# Mutating a nanobody against a Pleosporales AA1-like protein

The target is an AA1-like domain-containing protein from Pleosporales, and the binder is a nanobody (VHH).

Target sequence: MLSPILPLLLSTLPLLTTATPLLTRQSDTPSLTITNFIAFHADPYIEGAQSNLSFHVSDTRPGALGIEVDCAVPPTYFNLYAISALFDNCGDMARDVWYRYSETGLTVRRGWWVNETAYVRGTATQSLAGINPTTLADGKLWRKEEAWAFPMTVRASNPP

Starting design: QVQLQESGGGLVQPGGSLRLSCAASGSITGILSMGWYRQTPGNQRELVATILDDGRTYYADSLKGRFTISRENAENTVYLQMNSLKPEDTAIYYCKYAVRIDEENKVTYWGQGTQVTVSS

A model of the two together, with the target as the first chain:
Amino acid sequence: MLSPILPLLLSTLPLLTTATPLLTRQSDTPSLTITNFIAFHADPYIEGAQSNLSFHVSDTRPGALGIEVDCAVPPTYFNLYAISALFDNCGDMARDVWYRYSETGLTVRRGWWVNETAYVRGTATQSLAGINPTTLADGKLWRKEEAWAFPMTVRASNPP
Amino acid sequence: QVQLQESGGGLVQPGGSLRLSCAASGSITGILSMGWYRQTPGNQRELVATILDDGRTYYADSLKGRFTISRENAENTVYLQMNSLKPEDTAIYYCKYAVRIDEENKVTYWGQGTQVTVSS
Repeated sequence: MLSPILPLLLSTLPLLTTATPLLTRQSDTPSLTITNFIAFHADPYIEGAQSNLSFHVSDTRPGALGIEVDCAVPPTYFNLYAISALFDNCGDMARDVWYRYSETGLTVRRGWWVNETAYVRGTATQSLAGINPTTLADGKLWRKEEAWAFPMTVRASNPP
Repeated sequence: QVQLQESGGGLVQPGGSLRLSCAASGSITGILSMGWYRQTPGNQRELVATILDDGRTYYADSLKGRFTISRENAENTVYLQMNSLKPEDTAIYYCKYAVRIDEENKVTYWGQGTQVTVSS
């Protein structure tokens, strides 16, 4: 009774080869966390109104995999989509954290070593559709202070 | 790896002038823009002026023609001529370069800042 059930349950988990446990893949999927996200799109018809973008990026994996960095577009008269169309670095280039911002949303990219010889980069995009904007006198504000998960699609890459 | 260094800040009386410089360490190609920002304690950085690679310039409305941005093409050095300085111009001034490094990527570089203080 109690003893035979426990060994059988443990022995059967590795035998499901045709359906790799989603739990294993889900628990290994790297994710970045964005906090304090602000995107302000100035009304172009209001004199002196300036747009800006800022957010904090964290990766809470242990050791050298962990990172904390701020990304920003400082106040500008330019359209945020136009000037954020290229990936831009967050912090210094050695950290290999980059972002792009477009009508499809925020894209973040980060690279890391998986061992002494293999380098990968993860990329993730989140739409702003889940954020209700605030209409102000001089533009629209998208704000998300709480944690915002960016699960990454990972590919092999050359190191920086 | 590019490092930017501002110079030319200091203490000046109201109505005075200063010229800020920003020089880059090393050789730079692919500059999209160079500019100046300023910051006072407790506030975010404020645009002062930007110059694009094609020579177009943009200024914050609050400057009302008192400041002029320019660049030295051979040295990739950017300047800010500040005239008719007022106490409200007191701030740390930062230079910024935006540099295209390939088809998909650019890098934004910031200087360390130089203090400008306008008081009698």

Numbering runs sequentially along each chain, without an antibody scheme. All structures and binding effects here are computed, and would need experiments to confirm them.

The starting design sits on two patches. Its framework and CDR2 cover a target loop, with binder Y37 and W110 against target P74, binder L47 against target Y77, and binder Y58 against target F78. CDR3 runs alongside the target strand F87–N89, making backbone hydrogen bonds and reaching nearby target M93 and W98.

Each candidate mutates the binder and is compared with the baseline, the best design so far.

## 1. Y59→N/V107→Y

In CDR2, Y59 grazes target Y77, while V107 in CDR3 rests against target N89, M93 and W98. Relative to the baseline, the candidate is predicted to bind about the same, so it is set aside. N59 remains peripheral. Y107 keeps valine's partners and hydrogen-bonds to the target G91 backbone, suggesting room for a larger side chain.

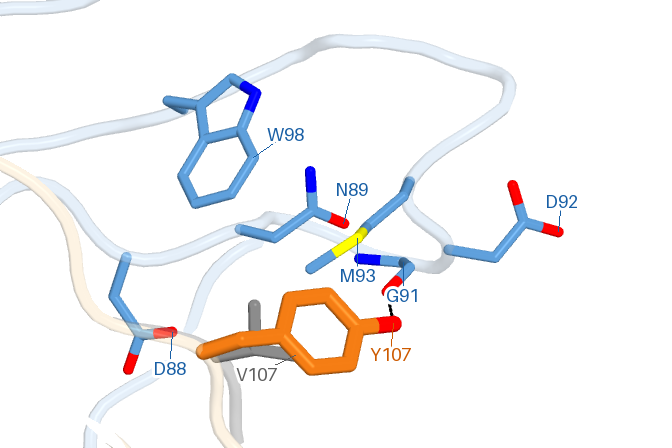
V107→Y near target N89, G91, M93 and W98, with the old side chain gray, the new one orange and target residues blue. Here and below, any dashes link polar atoms that lie close in one sampled model; only those that persist from model to model count as bonds in the text.

## 2. Y58→V/N105→T

Y58 lies against target F78, and N105 in CDR3 hydrogen-bonds to target R109. Modelling the pair suggests poorer binding, and the baseline stands. V58 still meets target F78, while T105 trades its hydrogen bond for contact with target F87 and W98. Binder Y37 also loses its bond to the target P75 backbone. These polar losses may outweigh the new packing.

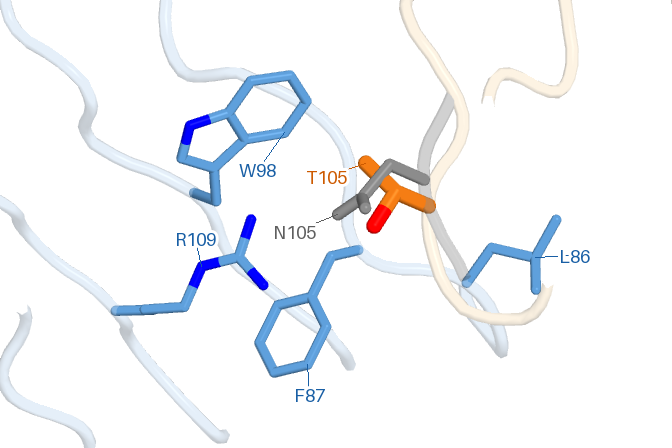
N105→T with target F87, W98 and R109.

## 3. E104→R/Y109→N

Both sit in CDR3: E104 pairs backbone to backbone with target F87, and binder Y109 brushes target M93. The mutations severely compromise predicted affinity and are dropped. No reliable pose emerges. The charge reversal or the missing ring could disturb the loop, but the original contacts do not tell which.

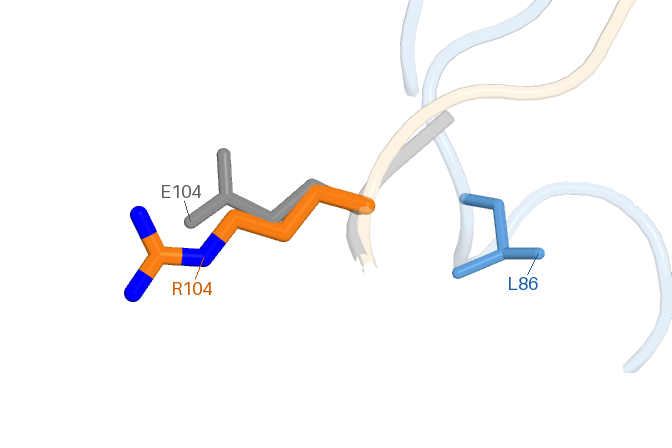
E104→R laid onto the earlier pose, beside target L86.

## 4. I101→Y/K106→D

I101 in CDR3 only skims target M93 and W98. K106 touches target L86, forms a salt bridge with target D88, and hydrogen-bonds to the backbones of target I83 and F87. The candidate is expected to bind far worse than the baseline and is discarded. Its placement is uncertain. Aspartate might be repelled by target D88, though the bulky tyrosine could also contribute.

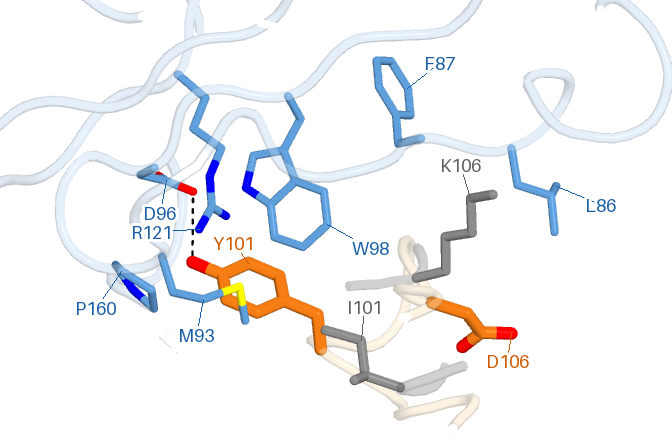
K106→D/I101→Y with target L86, F87, M93 and W98.

## 5. K106→R/T108→H

K106 and T108 both engage target D88, with T108 in CDR3 hydrogen-bonding to it through side chain and backbone, and also to target N89. The calculation suggests much poorer binding, leaving the baseline unchanged. The complex cannot be placed with confidence. Arginine preserves the charge, so added bulk at either position is a plausible cause.

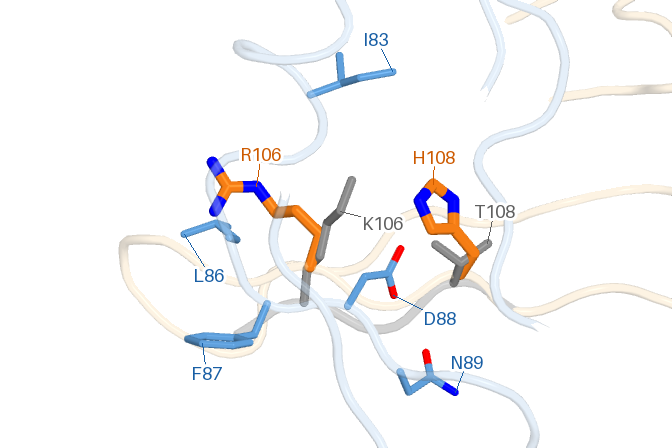
K106→R/T108→H laid onto the earlier pose, along target L86 to N89.

## 6. Y58→K

This mutation replaces the ring lying against target F78 with a flexible, positive side chain. It leaves predicted affinity about where it was and is not adopted. K58 still touches target F78, presumably through its hydrocarbon stem, and binder L52 joins in. An aromatic residue seems unnecessary here.

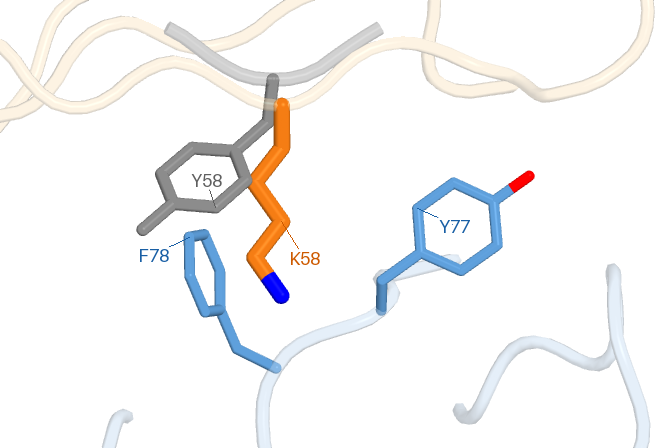
Y58→K beside target Y77 and F78.

## 7. Y58→K/Y59→E

The two CDR2 tyrosines meet target F78 and, faintly, target Y77. Relative to the baseline, the pair is predicted to bind better, and both mutations are carried forward. K58 shifts to target Y77 and binder L52 covers target F78, while binder Q44 leaves target P75. Since lysine alone was neutral, E59 appears to make the difference in this setting. Its contact with target Y77 stays marginal and does not explain the gain.

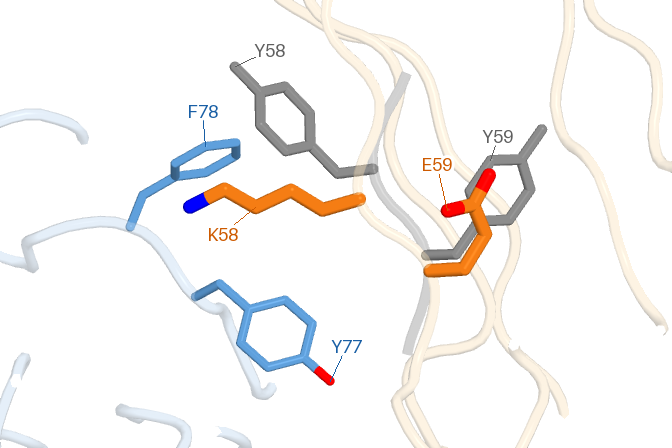
Y58→K/Y59→E beside target Y77 and F78.

## 8. K106→A

Alanine removes the side chain that reaches target D88 and the target I83 backbone. Modelling suggests essentially unchanged binding, and the baseline keeps lysine. A106 loses both interactions but retains contact with target L86 and the backbone bond to target F87. The main chain may therefore matter more here than the salt bridge.

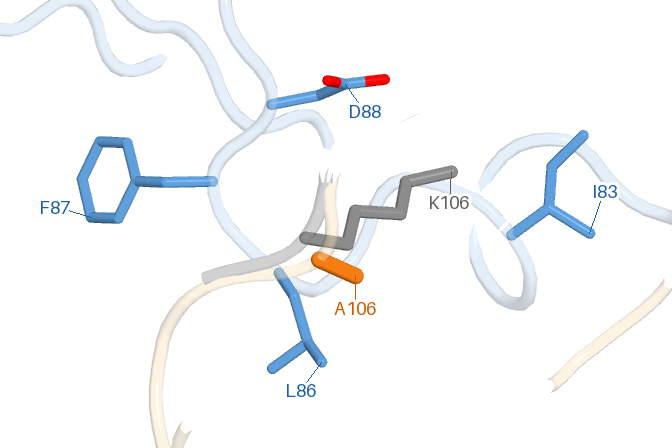
K106→A with target I83, L86, F87 and D88.

## 9. K58→Y/T108→D

K58 leans on target Y77, and T108 hydrogen-bonds to target D88. The mutations compromise predicted affinity, so neither is kept. Y58 returns to target F78. D108 loses the bonds and merely grazes target P74, while binder K106 lets go of target I83. Repulsion between the two aspartates is plausible, although the tyrosine may share responsibility.

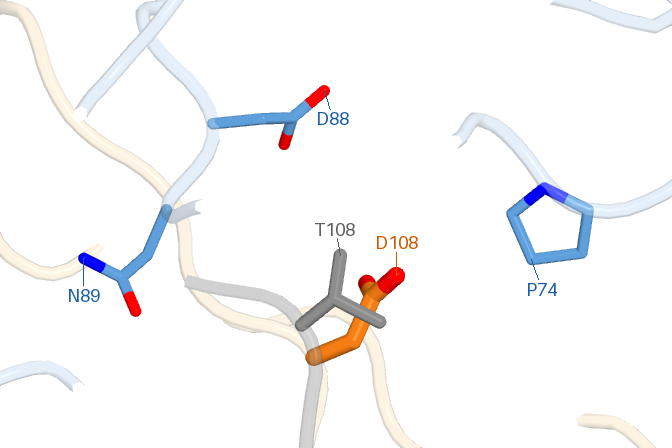
T108→D with target P74, D88 and N89.

## 10. K58→L/I101→M

K58 contacts target Y77, while I101 just reaches target W98. This candidate is predicted to bind worse than the baseline and is set aside. L58 moves to target F78, M101 finds no stable partner, and binder R100 loses target L86. Weaker CDR3 packing or the change at 58 could account for the decline.

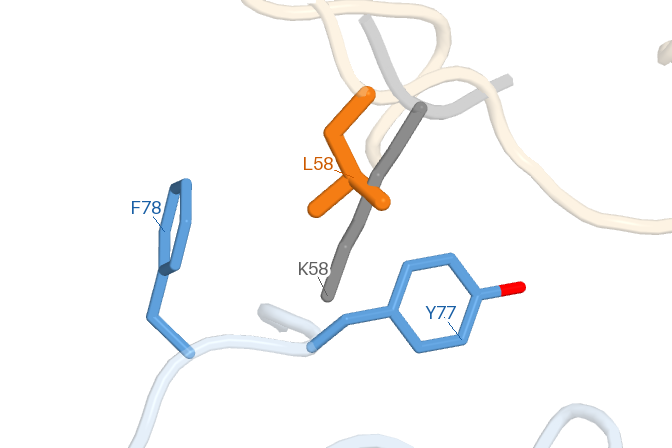
K58→L beside target Y77 and F78.

## 11. T108→L

Leucine removes the hydroxyl that hydrogen-bonds to target D88. The model suggests poorer binding, so threonine stays. L108 rests against target P74, and both the side-chain and backbone bonds to target D88 disappear. A new salt bridge between binder E104 and target R109 does not compensate. This single mutation points to a need for a small hydrogen-bond donor at 108.

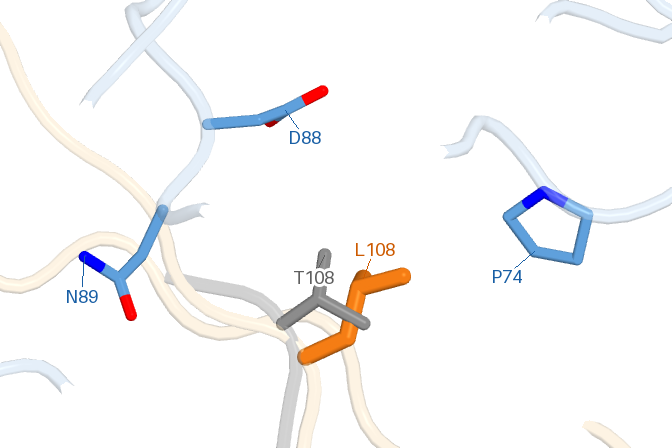
T108→L with target P74, D88 and N89.

## 12. I101→L/V107→R

I101 is at the edge of target W98, and V107 touches both target M93 and W98. Together the mutations boost predicted affinity, and both enter the baseline. L101 now packs against the tryptophan, while R107 keeps the methionine. The two may divide this hydrophobic patch more effectively, though their effects are not separated. The gain comes despite binder K106 losing its salt bridge to target D88.

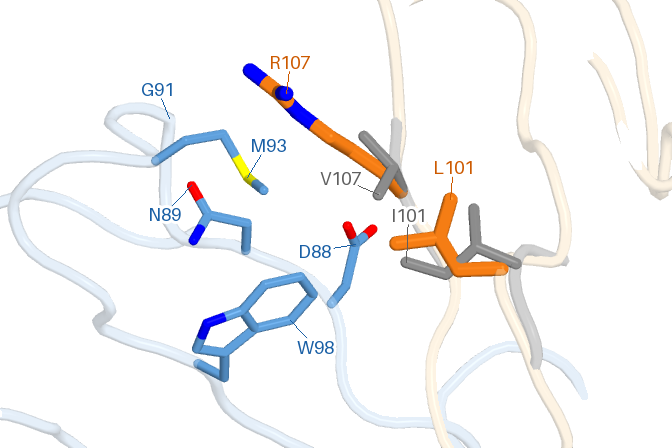
V107→R/I101→L with target D88, N89, M93 and W98.

## 13. N105→V/K106→R

N105 hydrogen-bonds to target R109, and K106 lies along target L86–D88. Relative to the baseline, the candidate is expected to bind far worse and is dropped. The model settles on no dependable pose. Valine cannot make asparagine's side-chain bond, and arginine may crowd the strand. Both candidates carrying R106 fare badly, but each has a second mutation.

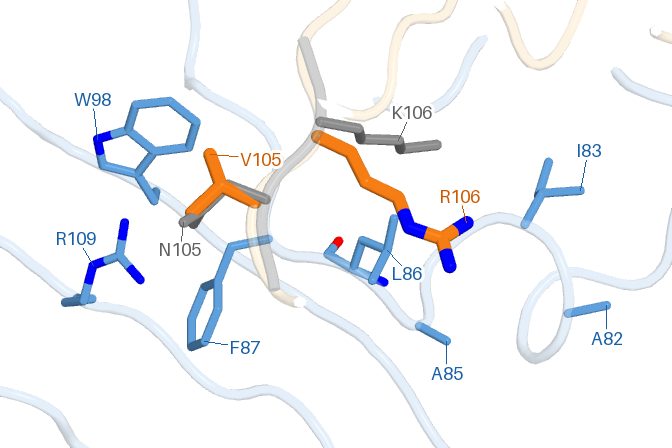
K106→R/N105→V laid onto the earlier pose, with target L86, F87, W98 and R109.

## 14. T50→Q

Binder T50 in CDR2 touches target F78. Modelling the mutation suggests better binding, and it joins the baseline. Binder Q50 keeps that contact and hydrogen-bonds to target T76 and the target Y77 backbone. Binder S33 gains contact with target F78, and binder Y37 and L47 with target P75, although binder D61 loses its hydrogen bonds. The longer amide likely reaches polar groups that threonine cannot.

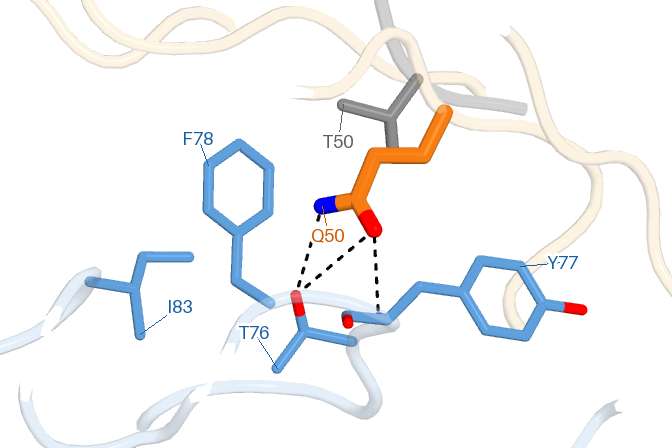
T50→Q with target T76, Y77 and F78.

## 15. D53→S/R100→E

D53 in CDR2 sits against target F78, and R100 in CDR3 lightly touches target L86. The mutations sharply compromise predicted affinity and are discarded. No trustworthy pose is found. Both alter charge, which could disturb the loops, but these modest contacts do not explain so large a loss.

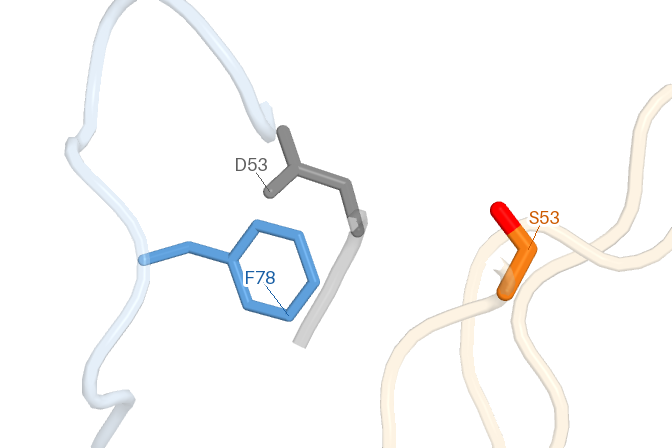
D53→S laid onto the earlier pose, beside target F78.

## 16. S33→A/R100→L

S33 in CDR1 borders target F78, while R100 skims target L86. The candidate is predicted to bind about as well as the baseline, which stays in place. Both new residues keep the old contacts. Salt bridges form from binder K58 to target E47 and from binder K106 to target D88, without evident benefit. Neither the hydroxyl at 33 nor the positive charge at 100 seems essential.

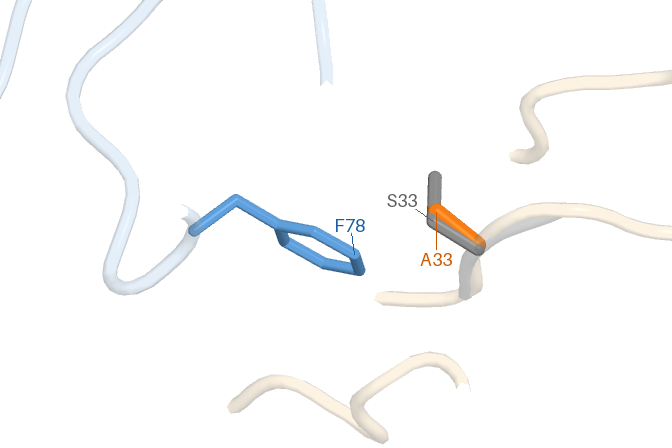
S33→A beside target F78.

## 17. Q50→T/R107→V

Binder Q50 bonds to target T76 and Y77, and R107 lies against target M93. Modelling these reversions suggests much poorer binding, so neither is kept. T50 retains only target F78, and neighbouring packing loosens, while V107 regains target W98. Losing glutamine's bonds probably contributes, consistent with candidate 14, and losing arginine may add to the cost.

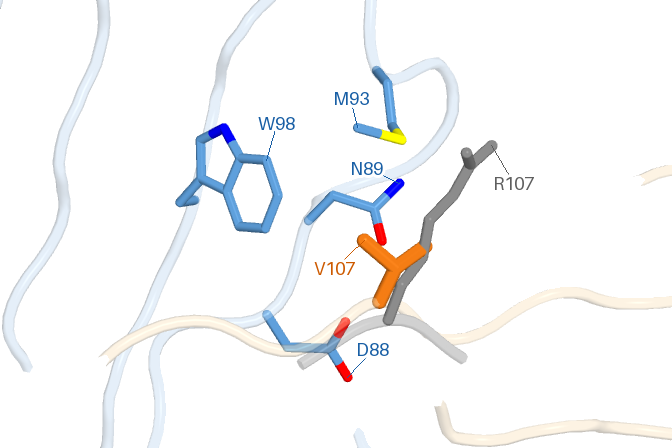
R107→V with target D88, N89, M93 and W98.

## The final design

The best design is candidate 14, carrying T50→Q/Y58→K/Y59→E/I101→L/V107→R. It is predicted to bind far better than the start, with a confidently modelled interface.

Final sequence: QVQLQESGGGLVQPGGSLRLSCAASGSITGILSMGWYRQTPGNQRELVAQILDDGRTKEADSLKGRFTISRENAENTVYLQMNSLKPEDTAIYYCKYAVRLDEENKRTYWGQGTQVTVSS

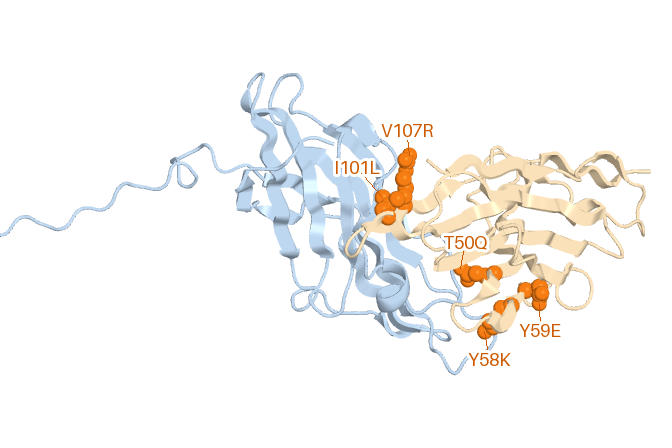
The final complex, with the target pale blue, the binder pale orange and the side chains that differ from the start as orange spheres.

## What this target wants

At the target P74–F78 loop, the predictions favor broad packing combined with hydrogen bonds. Binder Y37, L47, L52 and W110 supply hydrophobic surface, while a long neutral amide at binder position 50 reaches target T76 and Y77. Lysine at 58 is favored when paired with glutamate at 59.

At the target strand, they favor backbone pairing from binder 104 and 106 to target F87, and a small hydroxyl at 108 for target D88. Lysine or alanine serves at 106. Asparagine at 105 bonds to target R109, and the L101/R107 pair covers target W98 and M93.

The clearest thing to avoid is trading T108 for a hydrophobic residue such as leucine. With less certainty, because they appear only in pairs, the predictions also disfavor acids at 106 or 108, arginine at 106, histidine at 108, branched replacements for N105, and charge reversals at 100 or 104. Extra salt bridges do not reliably improve predicted binding.